Student: The target is a DUF968 domain-containing protein from Salipiger.

Target sequence: MTLARKTALRTKARIKPVSDKRRKHRASAEGQADMEYMRRVKTLSCCACGKHGQTDAHHCRDLPDFNERGLYTRLPGAGVKSGDRDTIPLCGGPHGCHSLFHEKRAEFHRLHGKDYGFIAPTRAALSSMEIDF

Starting minibinder: QPRQFIVALQGPGGLLVVFVRNAEPAEGEIEELFEELEELLRSRGYRPRFERVGNRFQIEAPREDISPEEMEEIKRILRRIRRVLERSQ

A model of the two together, with the target as the first chain:
């Protein structure tokens, strides 16, 4: 079935290894909530192509225009990742959408638009307030 | 490519998200319905953000509360979107 009725994207997820610098953040209550959010993102289907299965929690990197800056909790920049709540599920592997974004970004944009366009759908997919209609 | 239709309220802030991917061959009808939804939301005092990229359509409308009356109006448009998507498969 190609049409997802009222349900959100869904995949399986695993916790990824982390740097020492992020270890202190992960110990805080906010850091634990961020890790849980990304864990849940990895349970969603690929937001770009819809493929089921394990996805990566991709920190969005496209720079927003003036009217789209509010989509991010933390703007990406030189040496700065977007926030953990600005992650989206992209299928992994050398032929997956995550690799497509990093290796052939213009093609990703042509097919799917800017990566940050998926931030709100991803947050919605993890919301407990699904709408029945 | 898989077609998707997602509708949800995000978080305690009540962000409404309506998302359709791979709408072809119905993209014209879907665009009209998204424009109707955008107009409805604006008329009710929301500030929707509408985006189209090819056959992908998305509306986000940040609002803390949506009344039952407003939700029913929104659902009527959503049901029309669903019927168009189902008919065009």
């Amino acid at each position: 079935m190609t049409l997802a009725r009222k349900t959100a994207l869904r995949t399986k997820a695993r916790i990824k290894p982390v740097s020492d610098k992020r270890r202190k953040h992960r110990a805080s209550a906010e850091g634990q909530a961020d890790m849980e959010y990304m864990r849940r993102v990895k349970t969603l289907s690929c937001c770009a192509c819809g493929k089921h299965g394990q996805t990566d929690a991709h920190h969005c990197r496209d720079l927003p225009d003036f009217n789209e800056r509010g989509l991010y909790t933390r703007l990406p920049g030189a040496g700065v990742k977007s926030g953990d709540r600005d992650t989206i599920p992209l299928c992994g592997g050398p032929h997956g959408c995550h690799s497509l974004f990093h290796e052939k970004r213009a093609e990703f944009h042509r097919l799917h638009g800017k990566d940050y366009g998926f931030i709100a759908p991803t947050r919605a997919a993890l919301s407990s307030m699904e709408i029945d209609f | 490519q898989p077609r998707q239709f997602i509708v949800a309220l995000q978080g305690p802030g009540g962000l409404l998200v309506v998302f359709v991917r791979n709408a072809e061959p119905a993209e014209g009808e879907i665009e009209e319905l998204f424009e109707e939804l955008e107009e409805l939301l604006r008329s009710r005092g929301y500030r929707p953000r509408f985006e189209r990229v090819g056959n992908r359509f998305q509306i986000e409308a940040p609002r803390e509360d949506i009344s039952p009356e407003e939700m029913e109006e929104i659902k009527r448009i959503l049901r029309r979107i669903r019927r168009v998507l189902e008919r065009s498969q």

All structures and outcomes here are predictions, with no experiment behind them. How does R3M+L16D fare?

Tutor: It ranks worse than the starting design, our baseline. Binder Arg3, in a loop, makes a backbone hydrogen bond with the target's Thr2, and Leu16, on strand 2, grazes the target's Ile131. The mutant has no reliable pose, and the two changes cannot be judged separately.

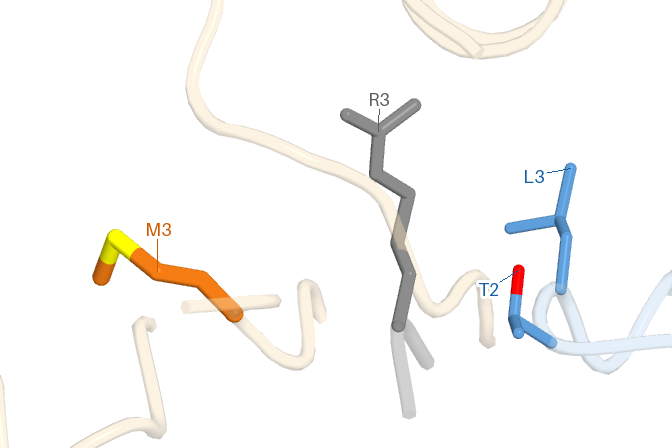
R3M overlaid on the baseline pose near target Thr2 and Leu3, with the old side chain gray, the new one orange and target residues blue. Here and below, any dashes link polar atoms that lie close in one sampled model; some don't hold up in repeat predictions, and the text doesn't count them.

Student: What about R49K?

Tutor: The ranking hardly moves. Arg49, on the binder's strand 3, rests against the target's Glu68. Lysine keeps the positive charge, which may be why it is tolerated, but its placement is uncertain. We keep arginine.

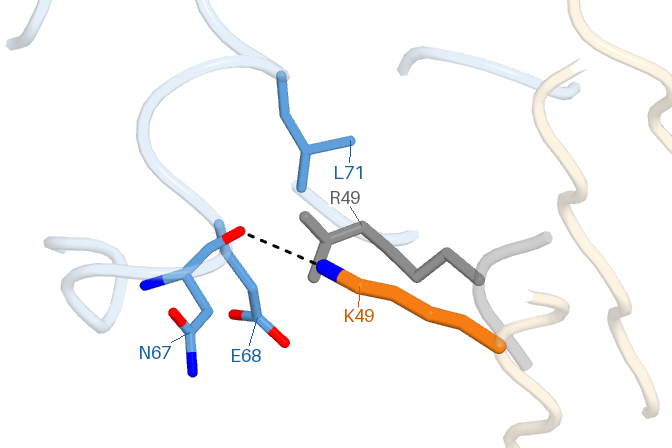
R49K with target Asn67, Glu68 and Leu71.

Student: And F19E+L85I?

Tutor: This mutant ranks worse. Binder Phe19, on strand 2, lies against the target's Phe118 and Pro121, while Leu85, on helix 2, has no consistent contact. A charge at that nonpolar patch is the natural suspect, but both changes come together and no dependable pose emerges.

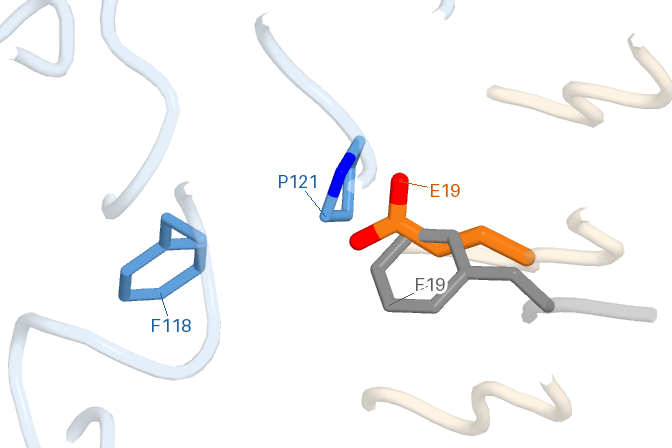
F19E beside target Phe118 and Pro121.

Student: What does P2E do?

Tutor: It ranks about level with the baseline. The binder's loop residue Pro2 touches the target's Gly50, whereas glutamate forms a salt bridge with target Arg5 and a hydrogen bond with His52. The pose shifts, bringing binder Val53 onto target His112 and taking binder Leu9 off target Met129. Gains and losses may cancel, and proline stays.

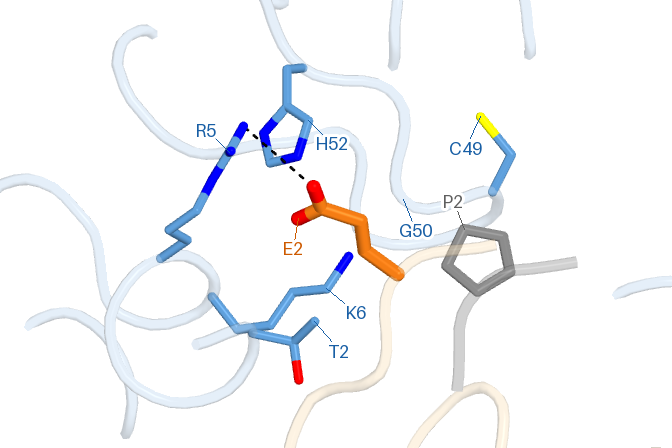
P2E with target Arg5, Gly50 and His52.

Student: How about P2N+R49W?

Tutor: That pair ranks better and becomes the baseline. Binder Asn2 keeps the contact with target Gly50 and adds a hydrogen bond to its backbone, which proline cannot donate. Binder Trp49 only brushes the target's Glu68, where arginine rested, and Gly117. The pose also moves, with binder Val53 meeting target His112. Neither change can take the credit alone.

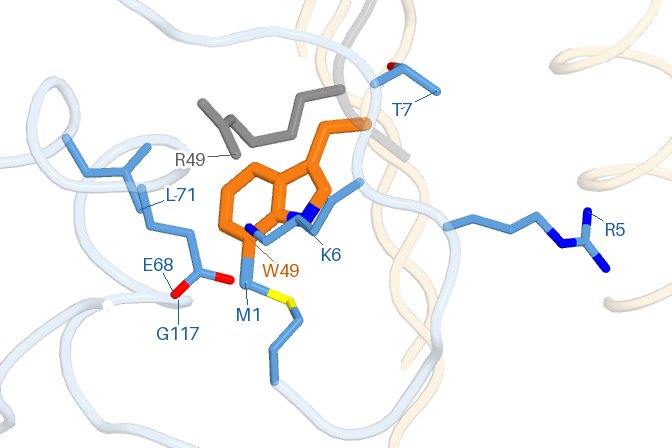
R49W with target residues including Glu68, Leu71 and Gly117.

Student: What happens with A8G?

Tutor: It ranks far better, so we carry it forward. Ala8, on the binder's strand 1, sits against the target's Ala124. Glycine only skims Ala124 and Ile131, while binder Gln10 gains contact with target Ala120. Removing the methyl group may let the strand settle more comfortably against the target's helix, though the contacts hardly explain so large a gain.

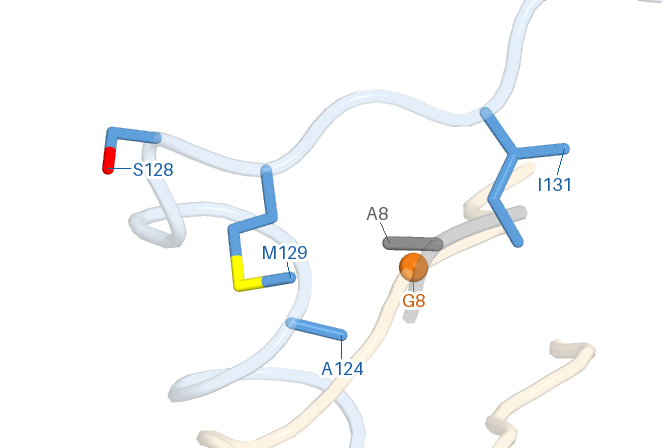
A8G with target Ala124, Ser128, Met129 and Ile131.

Student: And F19E by itself?

Tutor: Far worse than the baseline. Binder Phe19 covers both Phe118 and Pro121 of the target, but glutamate touches only Pro121. This time the change is isolated, and the likely cost is trading aromatic packing for a charge on a greasy surface.

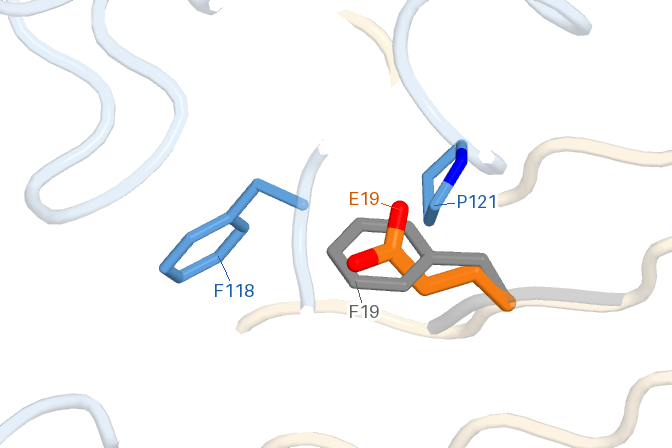
F19E near target Phe118 and Pro121, with the earlier binder overlaid on the new pose.

Student: Where does K75E land?

Tutor: It also ranks far worse. Lys75, on the binder's helix 2, hydrogen-bonds to the backbone of target Asp132 and leans on Phe133. Glutamate retains the Phe133 contact but loses the bond. It probably also suffers from bringing a negative charge close to the acidic Asp132.

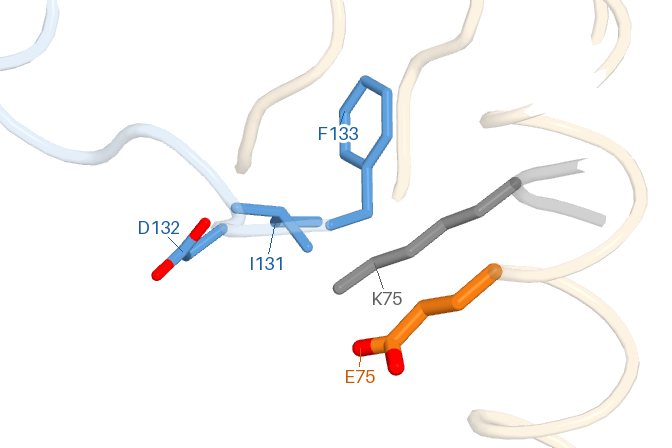
K75E with target Ile131, Asp132 and Phe133.

Student: What about Q10L?

Tutor: This one ranks better and is our new baseline. Gln10, on the binder's strand 1, lies against the target's Ala120 and Arg123. Leucine keeps both and reaches Ala124 too. Two alanines and the hydrocarbon stem of an arginine offer a largely nonpolar surface, which plausibly suits leucine more than an amide.

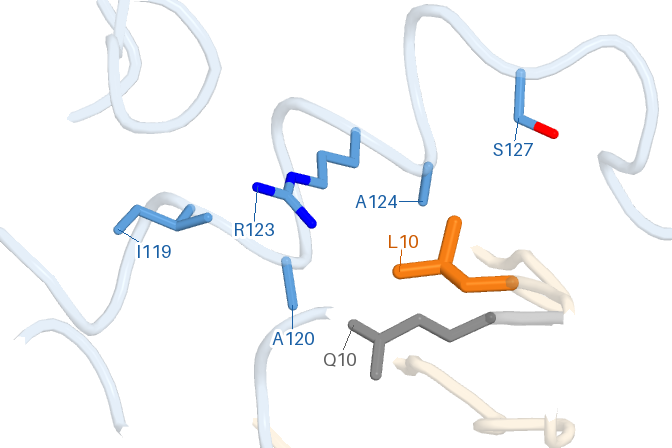
Q10L with target Ala120, Arg123 and Ala124.

Student: How does N22R do?

Tutor: The mutant ranks far worse. In the baseline, the binder's loop residue Asn22 hydrogen-bonds to the backbone of target Cys49. Arginine finds no lasting contact, suggesting that this site needs a short polar group at just the right distance.

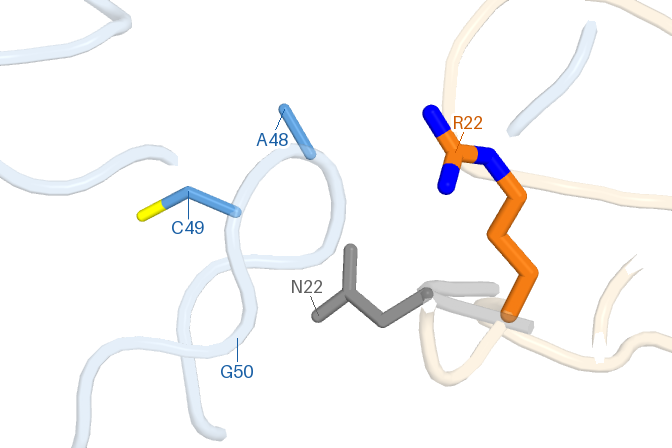
N22R beside target Ala48, Cys49 and Gly50.

Student: And L16H?

Tutor: It ranks far worse, with no trustworthy pose. Binder Leu16 makes only glancing contact with target Ile131, so the interface says little about why. Leucine may help hold the binder's own fold together, a job that polar histidine would do less well. That would also fit the earlier mutant containing L16D.

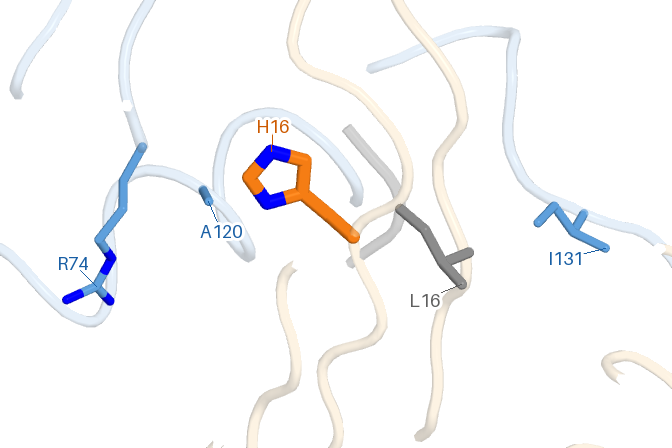
L16H overlaid on the baseline pose, with target Arg74, Ala120 and Ile131.

Student: What comes of E60N+L85F?

Tutor: There is no clear difference in rank. Glu60, on the binder's strand 4, has a salt bridge with target Arg74, which asparagine exchanges for a hydrogen bond to the backbone of target Leu71. Binder position 85 makes no regular contact as either leucine or phenylalanine. As the pose shifts, binder Asn2 gains packing against target Gly50 and binder Asn22 loses its bond to target Cys49. The exchanges may balance out, and the baseline stands.

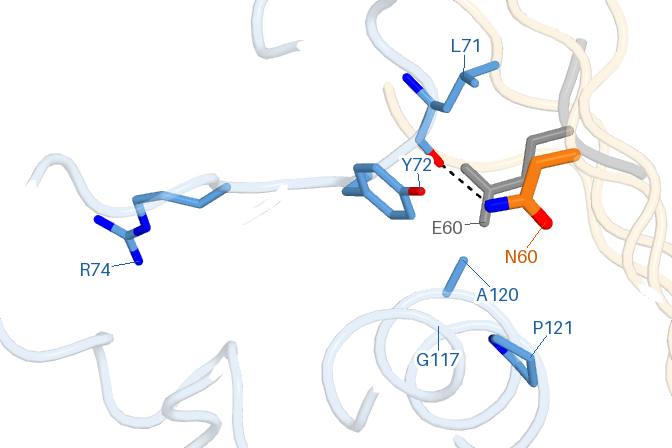
E60N with target Leu71, Tyr72 and Arg74.

Student: How about F19P+W49V?

Tutor: Together they rank far worse, and the pose is unresolved. The changes remove binder Phe19 from the target's Phe118 and Pro121, and binder Trp49 from target Arg69, where it now rests. Proline also lacks the backbone NH used in strand pairing, so the fold may suffer. How much each change costs is unknown.

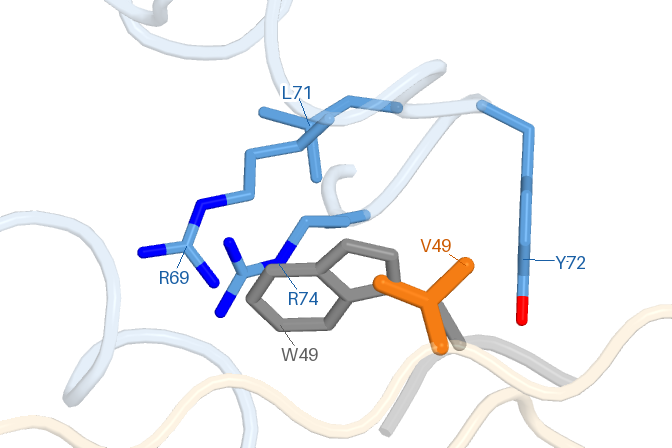
W49V overlaid on the baseline pose, with target Arg69, Leu71, Tyr72 and Arg74.

Student: What does Q58R give?

Tutor: A mutant that ranks far worse. Gln58, on the binder's strand 4, hydrogen-bonds to the backbone of target Gly117 and touches Pro121. Arginine does both and packs against Gly117 as well. Elsewhere, binder Leu9 gains target Ile131 and binder Arg21 gains target Cys47. However, binder Asn22 loses its bond to target Cys49, and binder Arg56 switches its bond from the backbone of target His112 to that of Ala48. The longer, charged side chain may unsettle the surrounding hydrogen bonds.

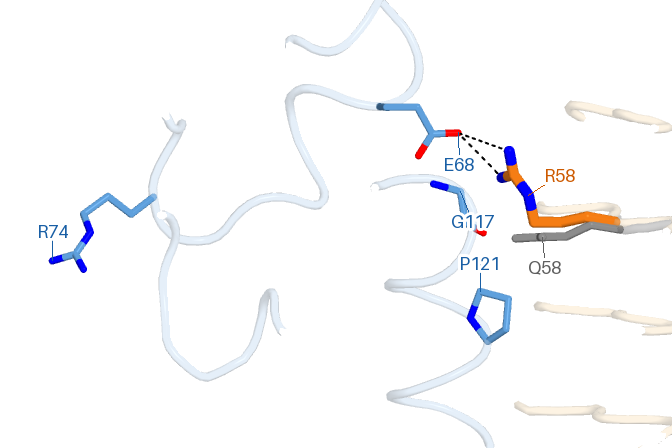
Q58R with target Glu68, Arg74, Gly117 and Pro121.

Student: And N22H?

Tutor: It ranks worse. Like arginine, histidine loses binder Asn22's bond to the backbone of target Cys49 and makes no stable contact of its own. Binder Arg21 picks up a bond to the backbone of target Ala48, apparently without making up the loss. Both replacements point to asparagine's size and geometry.

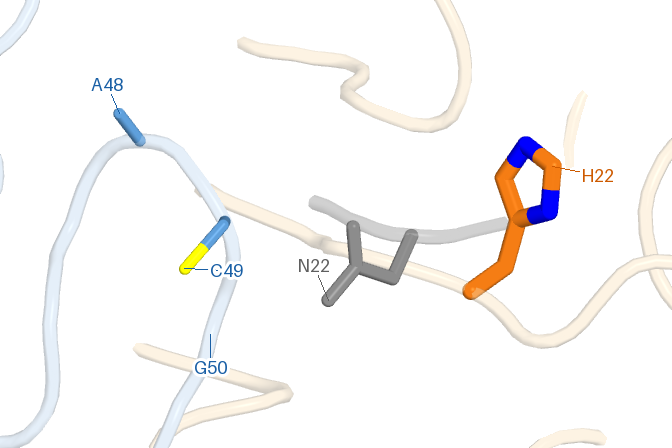
N22H beside target Ala48, Cys49 and Gly50.

Student: What about L9E?

Tutor: Worse than the baseline. Leu9, on the binder's strand 1, makes a backbone-to-backbone hydrogen bond with target Met129. Glutamate preserves it and adds packing against Met129, while binder Ile6 gains target Pro121. These contacts don't account for the drop, though a charge beside the target's nonpolar Met129 and Ile131 may be costly.

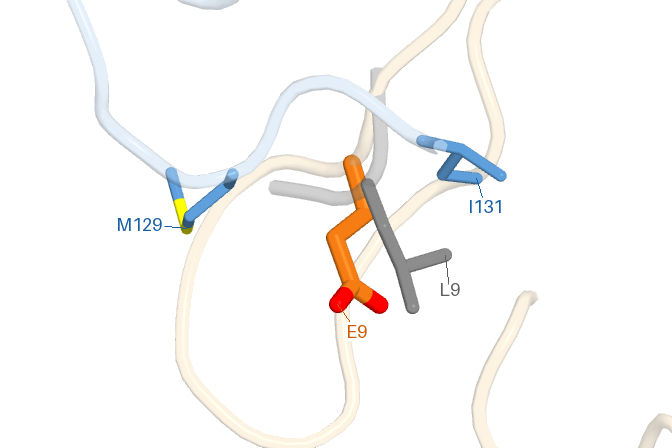
L9E with target Met129 and Ile131.

Student: Which design comes out best overall?

Tutor: The one carrying P2N+A8G+Q10L+R49W. It ranks far better than the start, and its interface is predicted with confidence.

Final sequence: QNRQFIVGLLGPGGLLVVFVRNAEPAEGEIEELFEELEELLRSRGYRPWFERVGNRFQIEAPREDISPEEMEEIKRILRRIRRVLERSQ

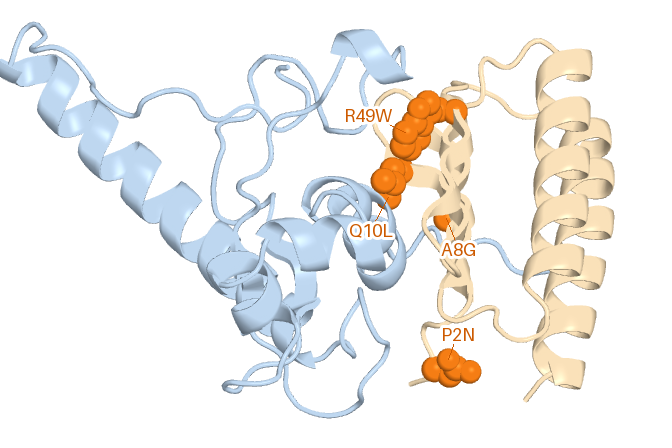
The final complex, with the target pale blue, the binder pale orange and side chains that differ from the start as orange spheres.

Student: So what does this target want from a binder?

Tutor: The predictions favor nonpolar cover for the target's Phe118, Ala120, Pro121 and Ala124. On the binder, that means an aromatic ring at 19 and leucine at 10, supported by Ile6 and Val17, with glycine at 8. The target's Ile131 and Phe133 form another greasy patch, met by binder Phe5, Val7, Met71 and Leu78, with Arg79 and Arg82 also against Phe133. Those supporting contacts are modelled but never varied.

Around this packing, the predictions favor hydrogen bonds to the target's backbone: binder Asn22 to Cys49, Gln58 to Gly117 and Lys75 to Asp132, along with Arg56 to His112, which is likewise never varied. Binder Asn2 and Trp49 are favored as a pair, while positions 60 and 85 appear more forgiving.

On the binder, they argue against glutamate at 9, 19 or 75, histidine at 16, and the bulkier replacements tried at 22 and 58, even where a change adds contacts.